Side-chain replacements in a nanobody against a YgjP-like metallopeptidase domain

A helix-borne phenylalanine, accompanied by several leucines and a neighboring glycine, is the most distinctive residue of this site on the YgjP-like metallopeptidase domain-containing protein from Actinomycetes. Lysine and aspartate side chains add charge around that hydrophobic patch. Every structure and outcome here comes from computation, and no affinity has been measured.

The target sequence, which may be one domain of the protein: MPALISKWEQKLDLKVPRWSIRRMKTKWGSCNRETRHIWINVELAKKHPDCLEYILVHEMTHYLERNHGERFTTLMDGFMPDWRSRRDQLNDAPLAEEDWEQRRA

The starting nanobody (VHH), numbered sequentially along the chain, as is the target: EVQLVESGGGLVQAGGSLRLSCAASGSSGRIRAMGWYRQAPGKQRVVVASIFGNGDQQYSNSVKGRFTISRDNAKNTVYLQMNSLKPEDTAVYYCWLTLFNLPSYWGQGTQVTVSS

Here is the predicted structure of the unmutated complex.
């Protein structure tokens, strides 16, 4: 995780001041925009590393756009052109019905 | 306010080359990323290539190895060198820019038509 976070901090010119790994029932990750804390689901360790990288960039993009609208997906396209392929790979074994928030992104 | 002006589009035969340019004017804010998107008739706008502030480049799979993105930081200009063009590359190509603290900006688009 630290090396991956450092990579994307440099590419996106963003800082991730705090991050944690937790078991989460309904989400692969989350971002608290006030504290800038990024949470990563421990279950990502069971997935291809591309899935973890996708979730990290997804949550870091929430520093720039709160909602999963066209502006968010435009940023994701520019930051990670294959993000939809990585999302689809992750969604082949979804956690629960709440995965729609990550799929909408 | 940032304005983006694309140029370099046109009609070319398959196998040919074109070079697109996009000049950014207005705000002097620090650039987070620049890139190119394209929209074929009846389809959604999709990413072609992007370049980060640190110079790293990314490409969609459909253009990898054929297209090269570059930029001139002194001129705030991004370029797309398109080689080995195919009819499926026919689209309106849009310049895209995001600044450090601001939303994204779009150019007006330039038409690229590749005849078979």
């Amino acid at each position: 995780m630290p090396a991956l976070i450092s990579k994307w901090e440099q590419k996106l010119d963003l800082k991730v001041p705090r991050w944690s790994i937790r078991r989460m029932k309904t989400k692969w990750g989350s971002c608290n925009r006030e504290t800038r804390h990024i949470w990563i689901n421990v279950e990502l360790a069971k997935k291809h590393p591309d899935c973890l990288e996708y979730i990290l960039v997804h949550e870091m993009t929430h520093y720039l756009e709160r909602n999963h609208g066209e502006r968010f997906t435009t940023l994701m396209d520019g930051f990670m052109p294959d993000w939809r392929s990585r999302r689809d790979q992750l969604n082949d074994a979804p956690l629960a019905e709440e995965d729609w928030e990550q799929r909408r992104a | 306010e940032v304005q983006l002006v694309e140029s370099g589009g046109g009609l070319v035969q398959a196998g040919g080359s074109l070079r697109l340019s996009c000049a950014a004017s207005g705000s002097s804010g620090r650039i987070r990323a620049m890139g190119w998107y394209r929209q074929a008739p009846g389809k959604q706008r999709v990413v072609v290539a992007s370049i980060f502030g640190n110079g790293d480049q990314q490409y969609s799979n459909s253009v990898k190895g054929r297209f090269t993105i570059s930029r001139d930081n002194a001129k705030n200009t991004v370029y797309l060198q398109m080689n080995s063009l195919k009819p499926e590359d026919t689209a309106v190509y849009y310049c895209w820019l995001t600044l450090f603290n601001l939303p994204s900006y779009w150019g007006q688009g330039t038409q690229v038509t590749v005849s078979s």

In the starting model, the binder's CDR1 reaches target loop residues D13 and L14, CDR2 spans target K11, G78 and F79, and CDR3 and several framework residues lie along the helix bearing target T74 and L75. Each trial makes one or two replacements in the reference, meaning the best design so far, and is compared with it. Replaced residues always belong to the binder.

1. F52->L + S104->K. F52 in CDR2 rests against target W8, K11, L12 and F79, while S104 in CDR3 only grazes target L75. The variant is predicted to bind worse than the starting design. It has no reliable pose from which to read new contacts. Either the smaller side chain at 52 or the added charge at 104 could be responsible.

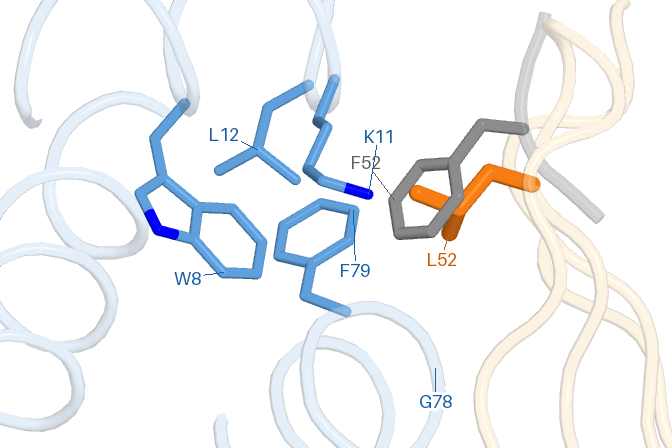
F52->L beside target W8, K11, L12 and F79, with the old side chain gray, the new one orange and target residues blue. These views use one predicted model apiece and draw its polar contacts as dashes; the text follows the consensus of the predictions, so the two can differ.

2. W96->Y. The CDR3 tryptophan lies across target T74, L75 and G78. Tyrosine comes out behind in the prediction, and the binder's placement becomes uncertain. Glycine leaves a flat stretch on a helix, which a broad indole may cover better than a smaller ring with a polar tip.

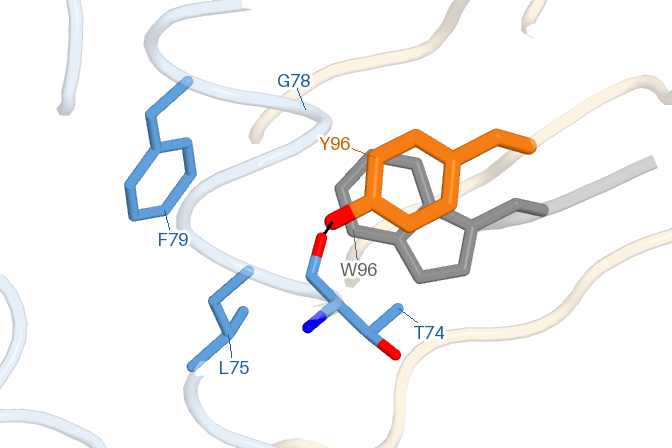
W96->Y with target T74, L75, G78 and F79.

3. Q58->W + T98->F. Q58 in CDR2 hydrogen-bonds to the backbone of target F79 and touches P81, and T98 in CDR3 sits against target L75. By the score, the pair is inferior to the reference. No dependable pose emerges. Two large rings might crowd the interface, although neither can be blamed individually.

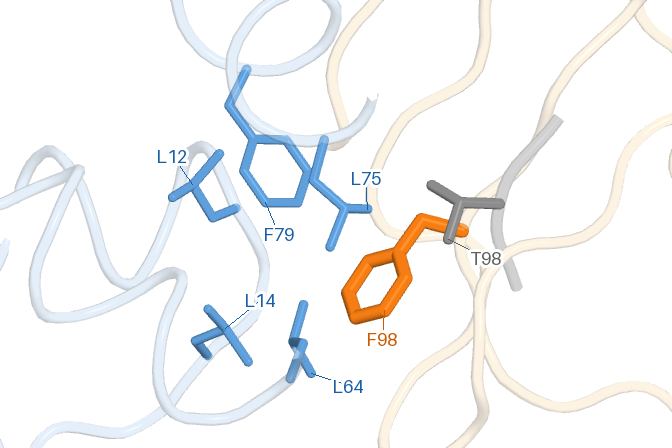
T98->F among target L12, L14, L64, L75 and F79.

4. Y59->F + S104->R. Both positions are peripheral, with Y59 in CDR2 brushing target P81 and S104 brushing target L75. This combination is predicted to bind more weakly, and its docking is unresolved. Such faint original contacts do not explain the loss.

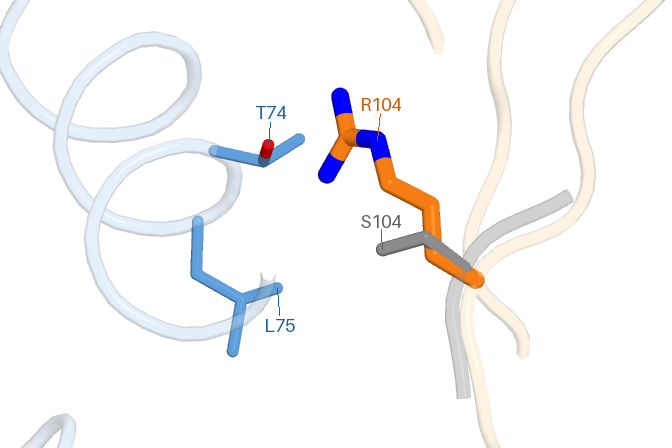
S104->R near target T74 and L75, with the variant laid onto the reference pose.

5. R30->G + R32->Y. In CDR1, R30 forms a salt bridge with target D13. R32 hydrogen-bonds to the backbone of target L12 and D13 and lies against L12, L14, L64 and F79. Replacing both arginines is predicted to be damaging. The model offers no trustworthy arrangement, but removing two positive charges near an aspartate is a plausible cost, and glycine may also loosen the loop.

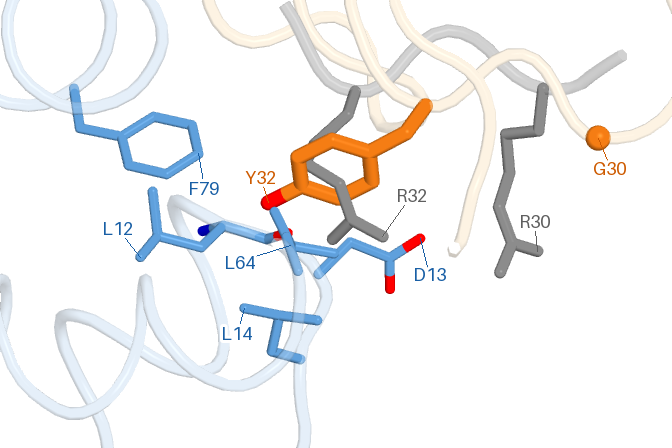
R30->G + R32->Y with target L12, D13, L14, L64 and F79.

6. F52->G + S104->P. This removes the ring that meets target W8, K11, L12 and F79, and puts proline where serine skims target L75. The variant comes out behind, with no settled binding mode. Glycine probably leaves hydrophobic surface uncovered, while proline could distort CDR3.

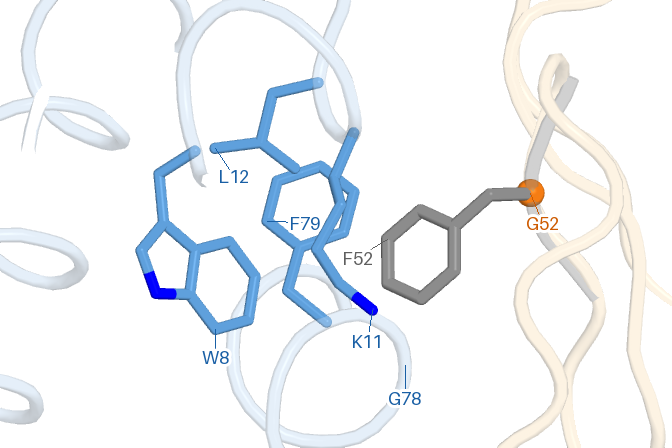
F52->G superimposed on the reference pose, beside target W8, K11, L12 and F79.

7. F52->E + F100->N. F52 covers the patch around target L12 and F79, and F100 in CDR3 leans on target D13. Binding is predicted to be worse. The new contacts cannot be assigned with confidence. Although glutamate could in principle pair with target K11, burying its charge among hydrophobic groups may cost more than that would return. The share due to N100 is unknown.

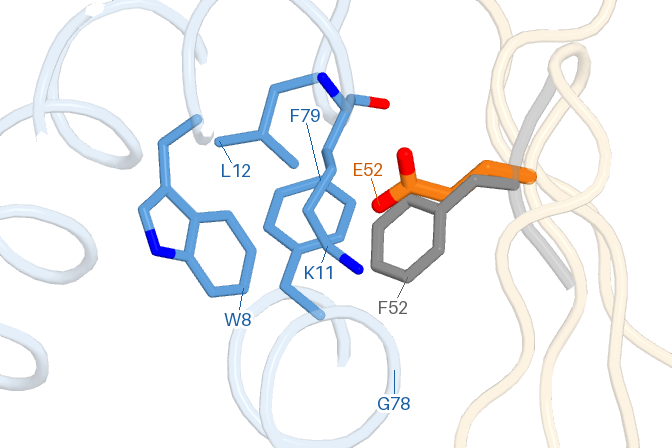
F52->E near target W8, K11, L12 and F79, overlaid on the reference pose.

8. N54->M + Q58->I. N54 in CDR2 is just within reach of target Q10 and K11, while Q58 meets the target's F79 backbone and P81. The more hydrophobic pair is inferior by the score and yields no clear pose. Neither new side chain can donate a hydrogen bond, which may matter beside exposed target backbone.

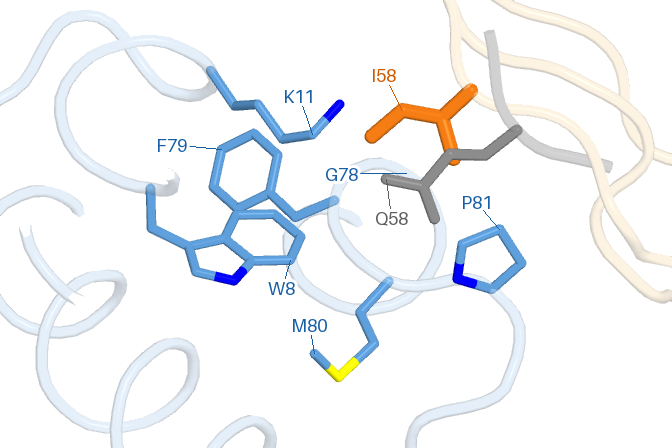
Q58->I with target W8, K11, F79, M80 and P81.

9. D56->V. This CDR2 aspartate makes a salt bridge with target K11. With valine, the nanobody is predicted to bind more weakly. Its position on the target is uncertain, but the single replacement ties the loss to residue 56, most likely through the missing charge pair.

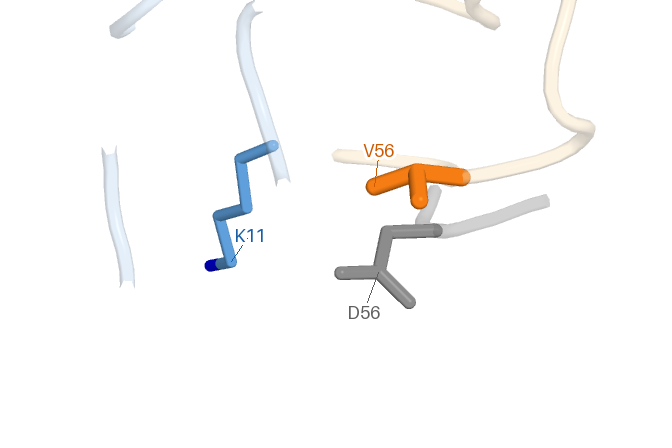
D56->V next to target K11.

10. Q58->R + P103->N. Q58 contacts target F79 and P81, whereas P103 in CDR3 has no lasting contact with the target. The prediction puts this variant behind the reference, without a credible pose. Arginine might be unwelcome near target K11, or losing proline might make CDR3 too flexible.

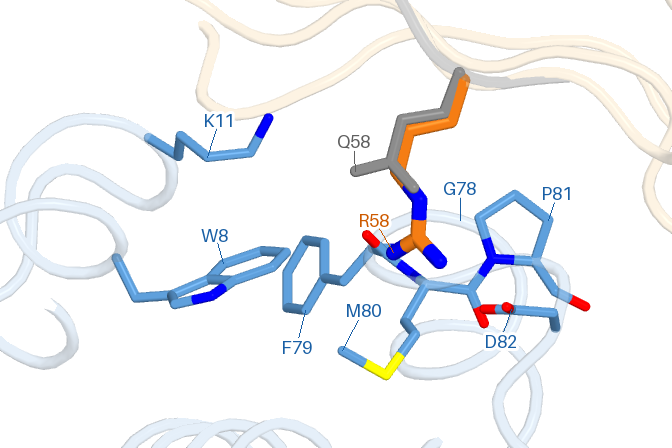
Q58->R placed on the reference pose, with target K11, F79, P81 and D82.

11. R32->Y. Here R30 stays, and only the arginine that bonds to the target's L12 and D13 backbone and reaches L64 and F79 changes. The replacement is predicted to be damaging, again leaving the complex poorly defined. This half of trial 5 is therefore enough for a loss. A rigid phenol probably cannot reproduce arginine's combination of flexible reach and several hydrogen-bond donors.

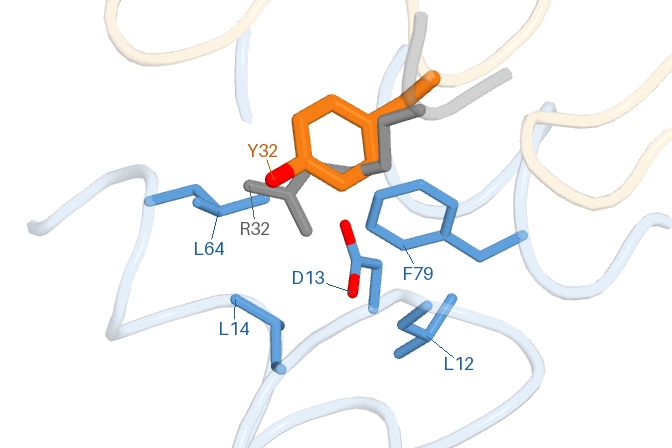
R32->Y beside target L12, D13, L14, L64 and F79.

12. A33->I. The CDR1 alanine makes only marginal contact with target F79. Isoleucine is predicted to bind better, and this variant becomes the reference. I33 settles against target G78 and F79, and the backbone of binder L102 gains a hydrogen bond to target R71. The larger hydrophobic side chain likely fills space that a methyl group leaves empty.

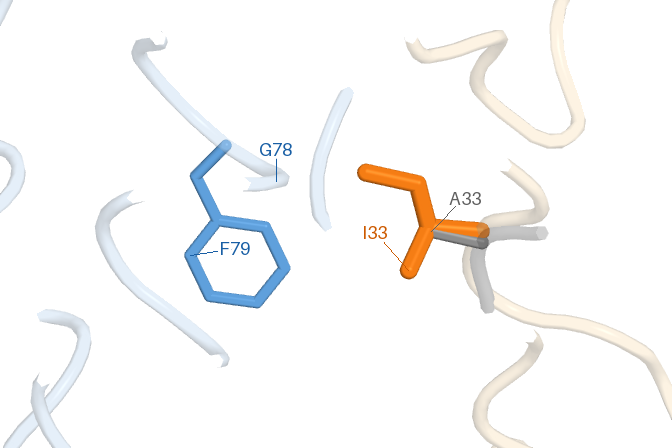
A33->I with target G78 and F79.

13. F52->L + F100->K. In the reference carrying I33, F52 contacts target W8, K11, L12 and F79, and F100 rests on target D13. The pair is predicted to bind far more tightly, and both replacements are carried forward. K100 keeps the contact with target D13 and adds a salt bridge, while L52 touches target K11 and F79. Elsewhere in the binder, I33 reaches target L75 as W96 leaves it, and Y37 trades hydrogen bonds to the target's T74 and G78 backbone for one to D77. The new charge pair is an appealing explanation, though it is not isolated. L52 also appears in the losing trial 1, so its value may depend on the surrounding residues, or its partner replacement may decide each result.

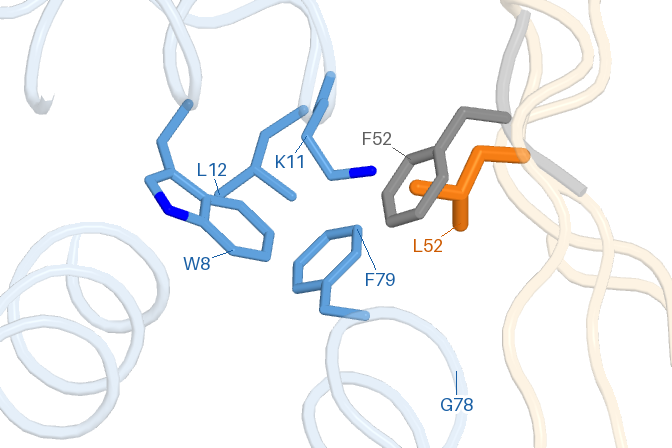
F52->L among target W8, K11, L12, G78 and F79.

14. R32->N + Y59->R. R32 now bonds to the backbone of target L12 and lies against L64 and F79, while Y59 hardly reaches target P81. The variant comes out far behind in the prediction. N32 makes no persistent contact, R59 remains marginal, and I33 loses target L75. Binder K100 gains contacts with target L64 and the D13 backbone, and binder L102 bonds to target R71, without making up the difference. Asparagine is probably too short to do arginine's job, though R59 may contribute to the loss.

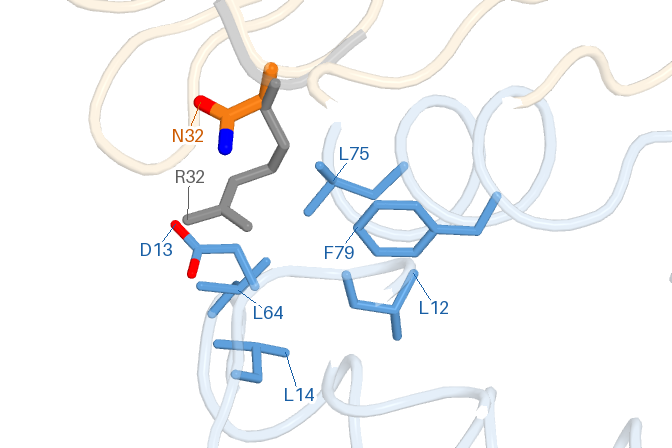
R32->N with target L12, D13, L64, L75 and F79.

15. S50->L + D56->A. S50 in CDR2 sits close against target G78 and hydrogen-bonds to its backbone, and D56 pairs with target K11. Together the replacements are predicted to be severely damaging, and no convincing pose remains. Leucine may not fit so near the helix, and alanine, like valine in trial 9, cannot form the salt bridge.

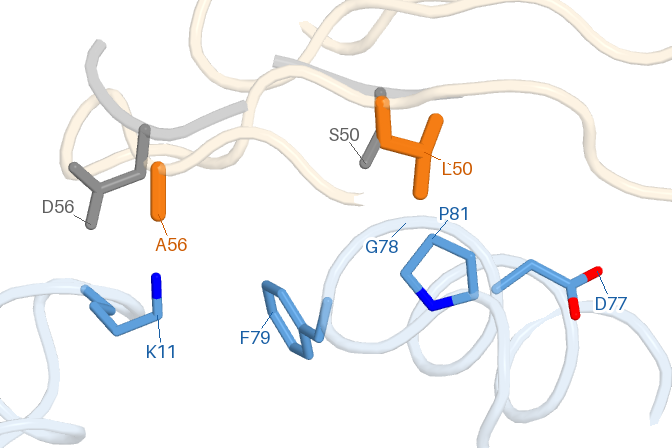
S50->L + D56->A laid onto the reference pose, with target K11, D77, G78 and F79.

16. I33->V + D56->Q. I33 touches target L75, G78 and F79, and D56 supplies the negative charge opposite target K11. The result is far inferior by the score. V33 keeps target G78 and F79 but misses L75, and Q56 touches target K11 without a salt bridge. Binder N54 gains hydrogen bonds to the target's Q10 and K11 backbone, while binder L52 loses target K11. Reduced hydrophobic reach and the lost charge could both matter.

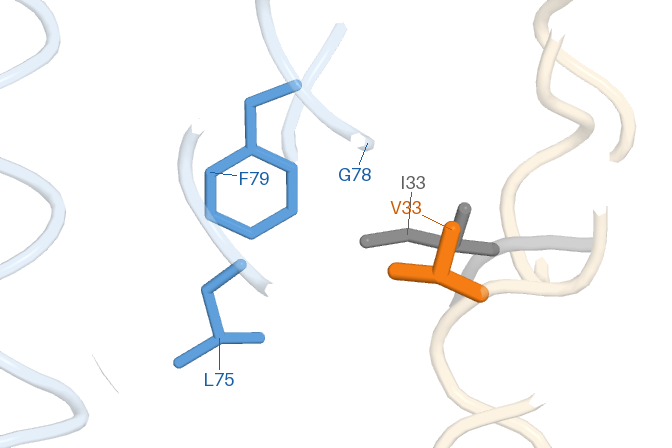
I33->V beside target L75, G78 and F79.

17. Q58->F + K100->S. In this reference Q58 simply rests on target P81, and K100 is salt-bridged to target D13. The variant is predicted to bind much worse. F58 spreads over target W8, F79 and P81, but S100 has no stable partner. Binder R30 regains a salt bridge to target D13, and binder L52 loses target K11. The wider aromatic contact apparently cannot offset the disengagement of position 100, or is itself unfavorable.

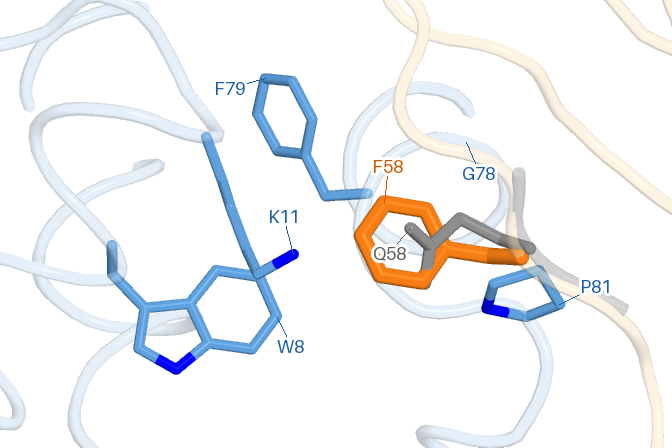
Q58->F with target W8, K11, F79 and P81.

18. Q58->N + K100->Y. The same positions change, with Q58 starting on target P81 and K100 paired with target D13. This pair comes out ahead in the prediction and becomes the reference. N58 keeps the contact with target P81, and Y100 both lies against target D13 and hydrogen-bonds to it. Binder R30 forms its salt bridge with target D13, binder N54 bonds to the target's Q10 and K11 backbone, and binder L52 loses target K11. Tyrosine may work by sharing the aspartate with R30, and the shorter amide may let CDR2 settle, but the two effects cannot be separated.

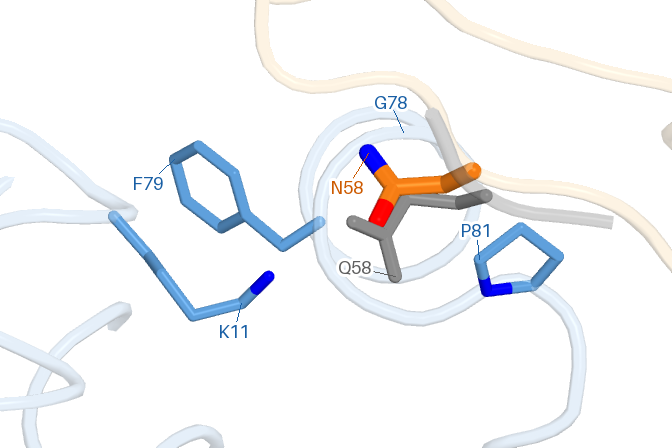
Q58->N near target K11, G78, F79 and P81.

The best design overall carries A33->I + F52->L + Q58->N + F100->Y. It is predicted to bind far better than the starting nanobody, and its interface is modelled with confidence.

Its sequence: EVQLVESGGGLVQAGGSLRLSCAASGSSGRIRIMGWYRQAPGKQRVVVASILGNGDQNYSNSVKGRFTISRDNAKNTVYLQMNSLKPEDTAVYYCWLTLYNLPSYWGQGTQVTVSS

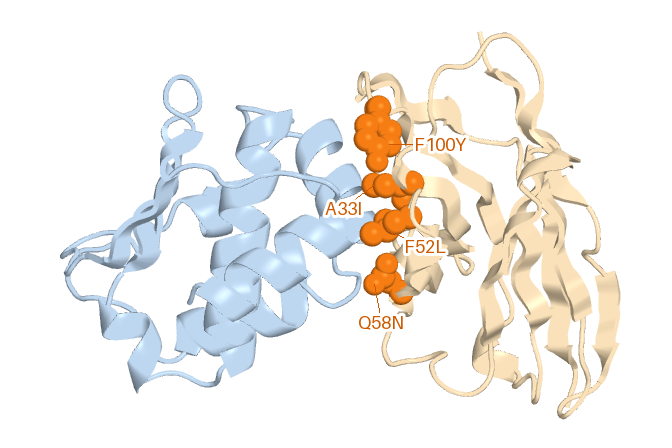
The whole final complex, with the target pale blue, the binder pale orange and the side chains that differ from the start as orange spheres.

For this target, the predictions favor a fitted hydrophobic center with specific polar partners around it. At the center, they favor isoleucine at binder position 33 over target L75, G78 and F79, a hydrophobic residue at 52 against target F79, and tryptophan at 96 across target T74 and G78. The best model also keeps the binder's small S50 bonded to the target's G78 backbone, L102 against target L64 and L75, and framework Y37 and V47 around target D77.

Around that center, the predictions favor arginine at binder position 32 to reach the target's L12 backbone, and aspartate at 56 opposite target K11. Every variant that replaces either one falls behind. Target D13 is best served by a long side chain with a polar tip at binder position 100, either lysine or, in the best design, tyrosine supported by R30. The leading designs also keep amides at binder positions 54 and 58.

The predictions argue against tyrosine at binder positions 32 or 96 and against removing the charge at 56. With less certainty, because the evidence comes from paired replacements, they also disfavor glycine or glutamate at 52, leucine at 50, short side chains at 100, and bulky hydrophobic or positive residues at 58.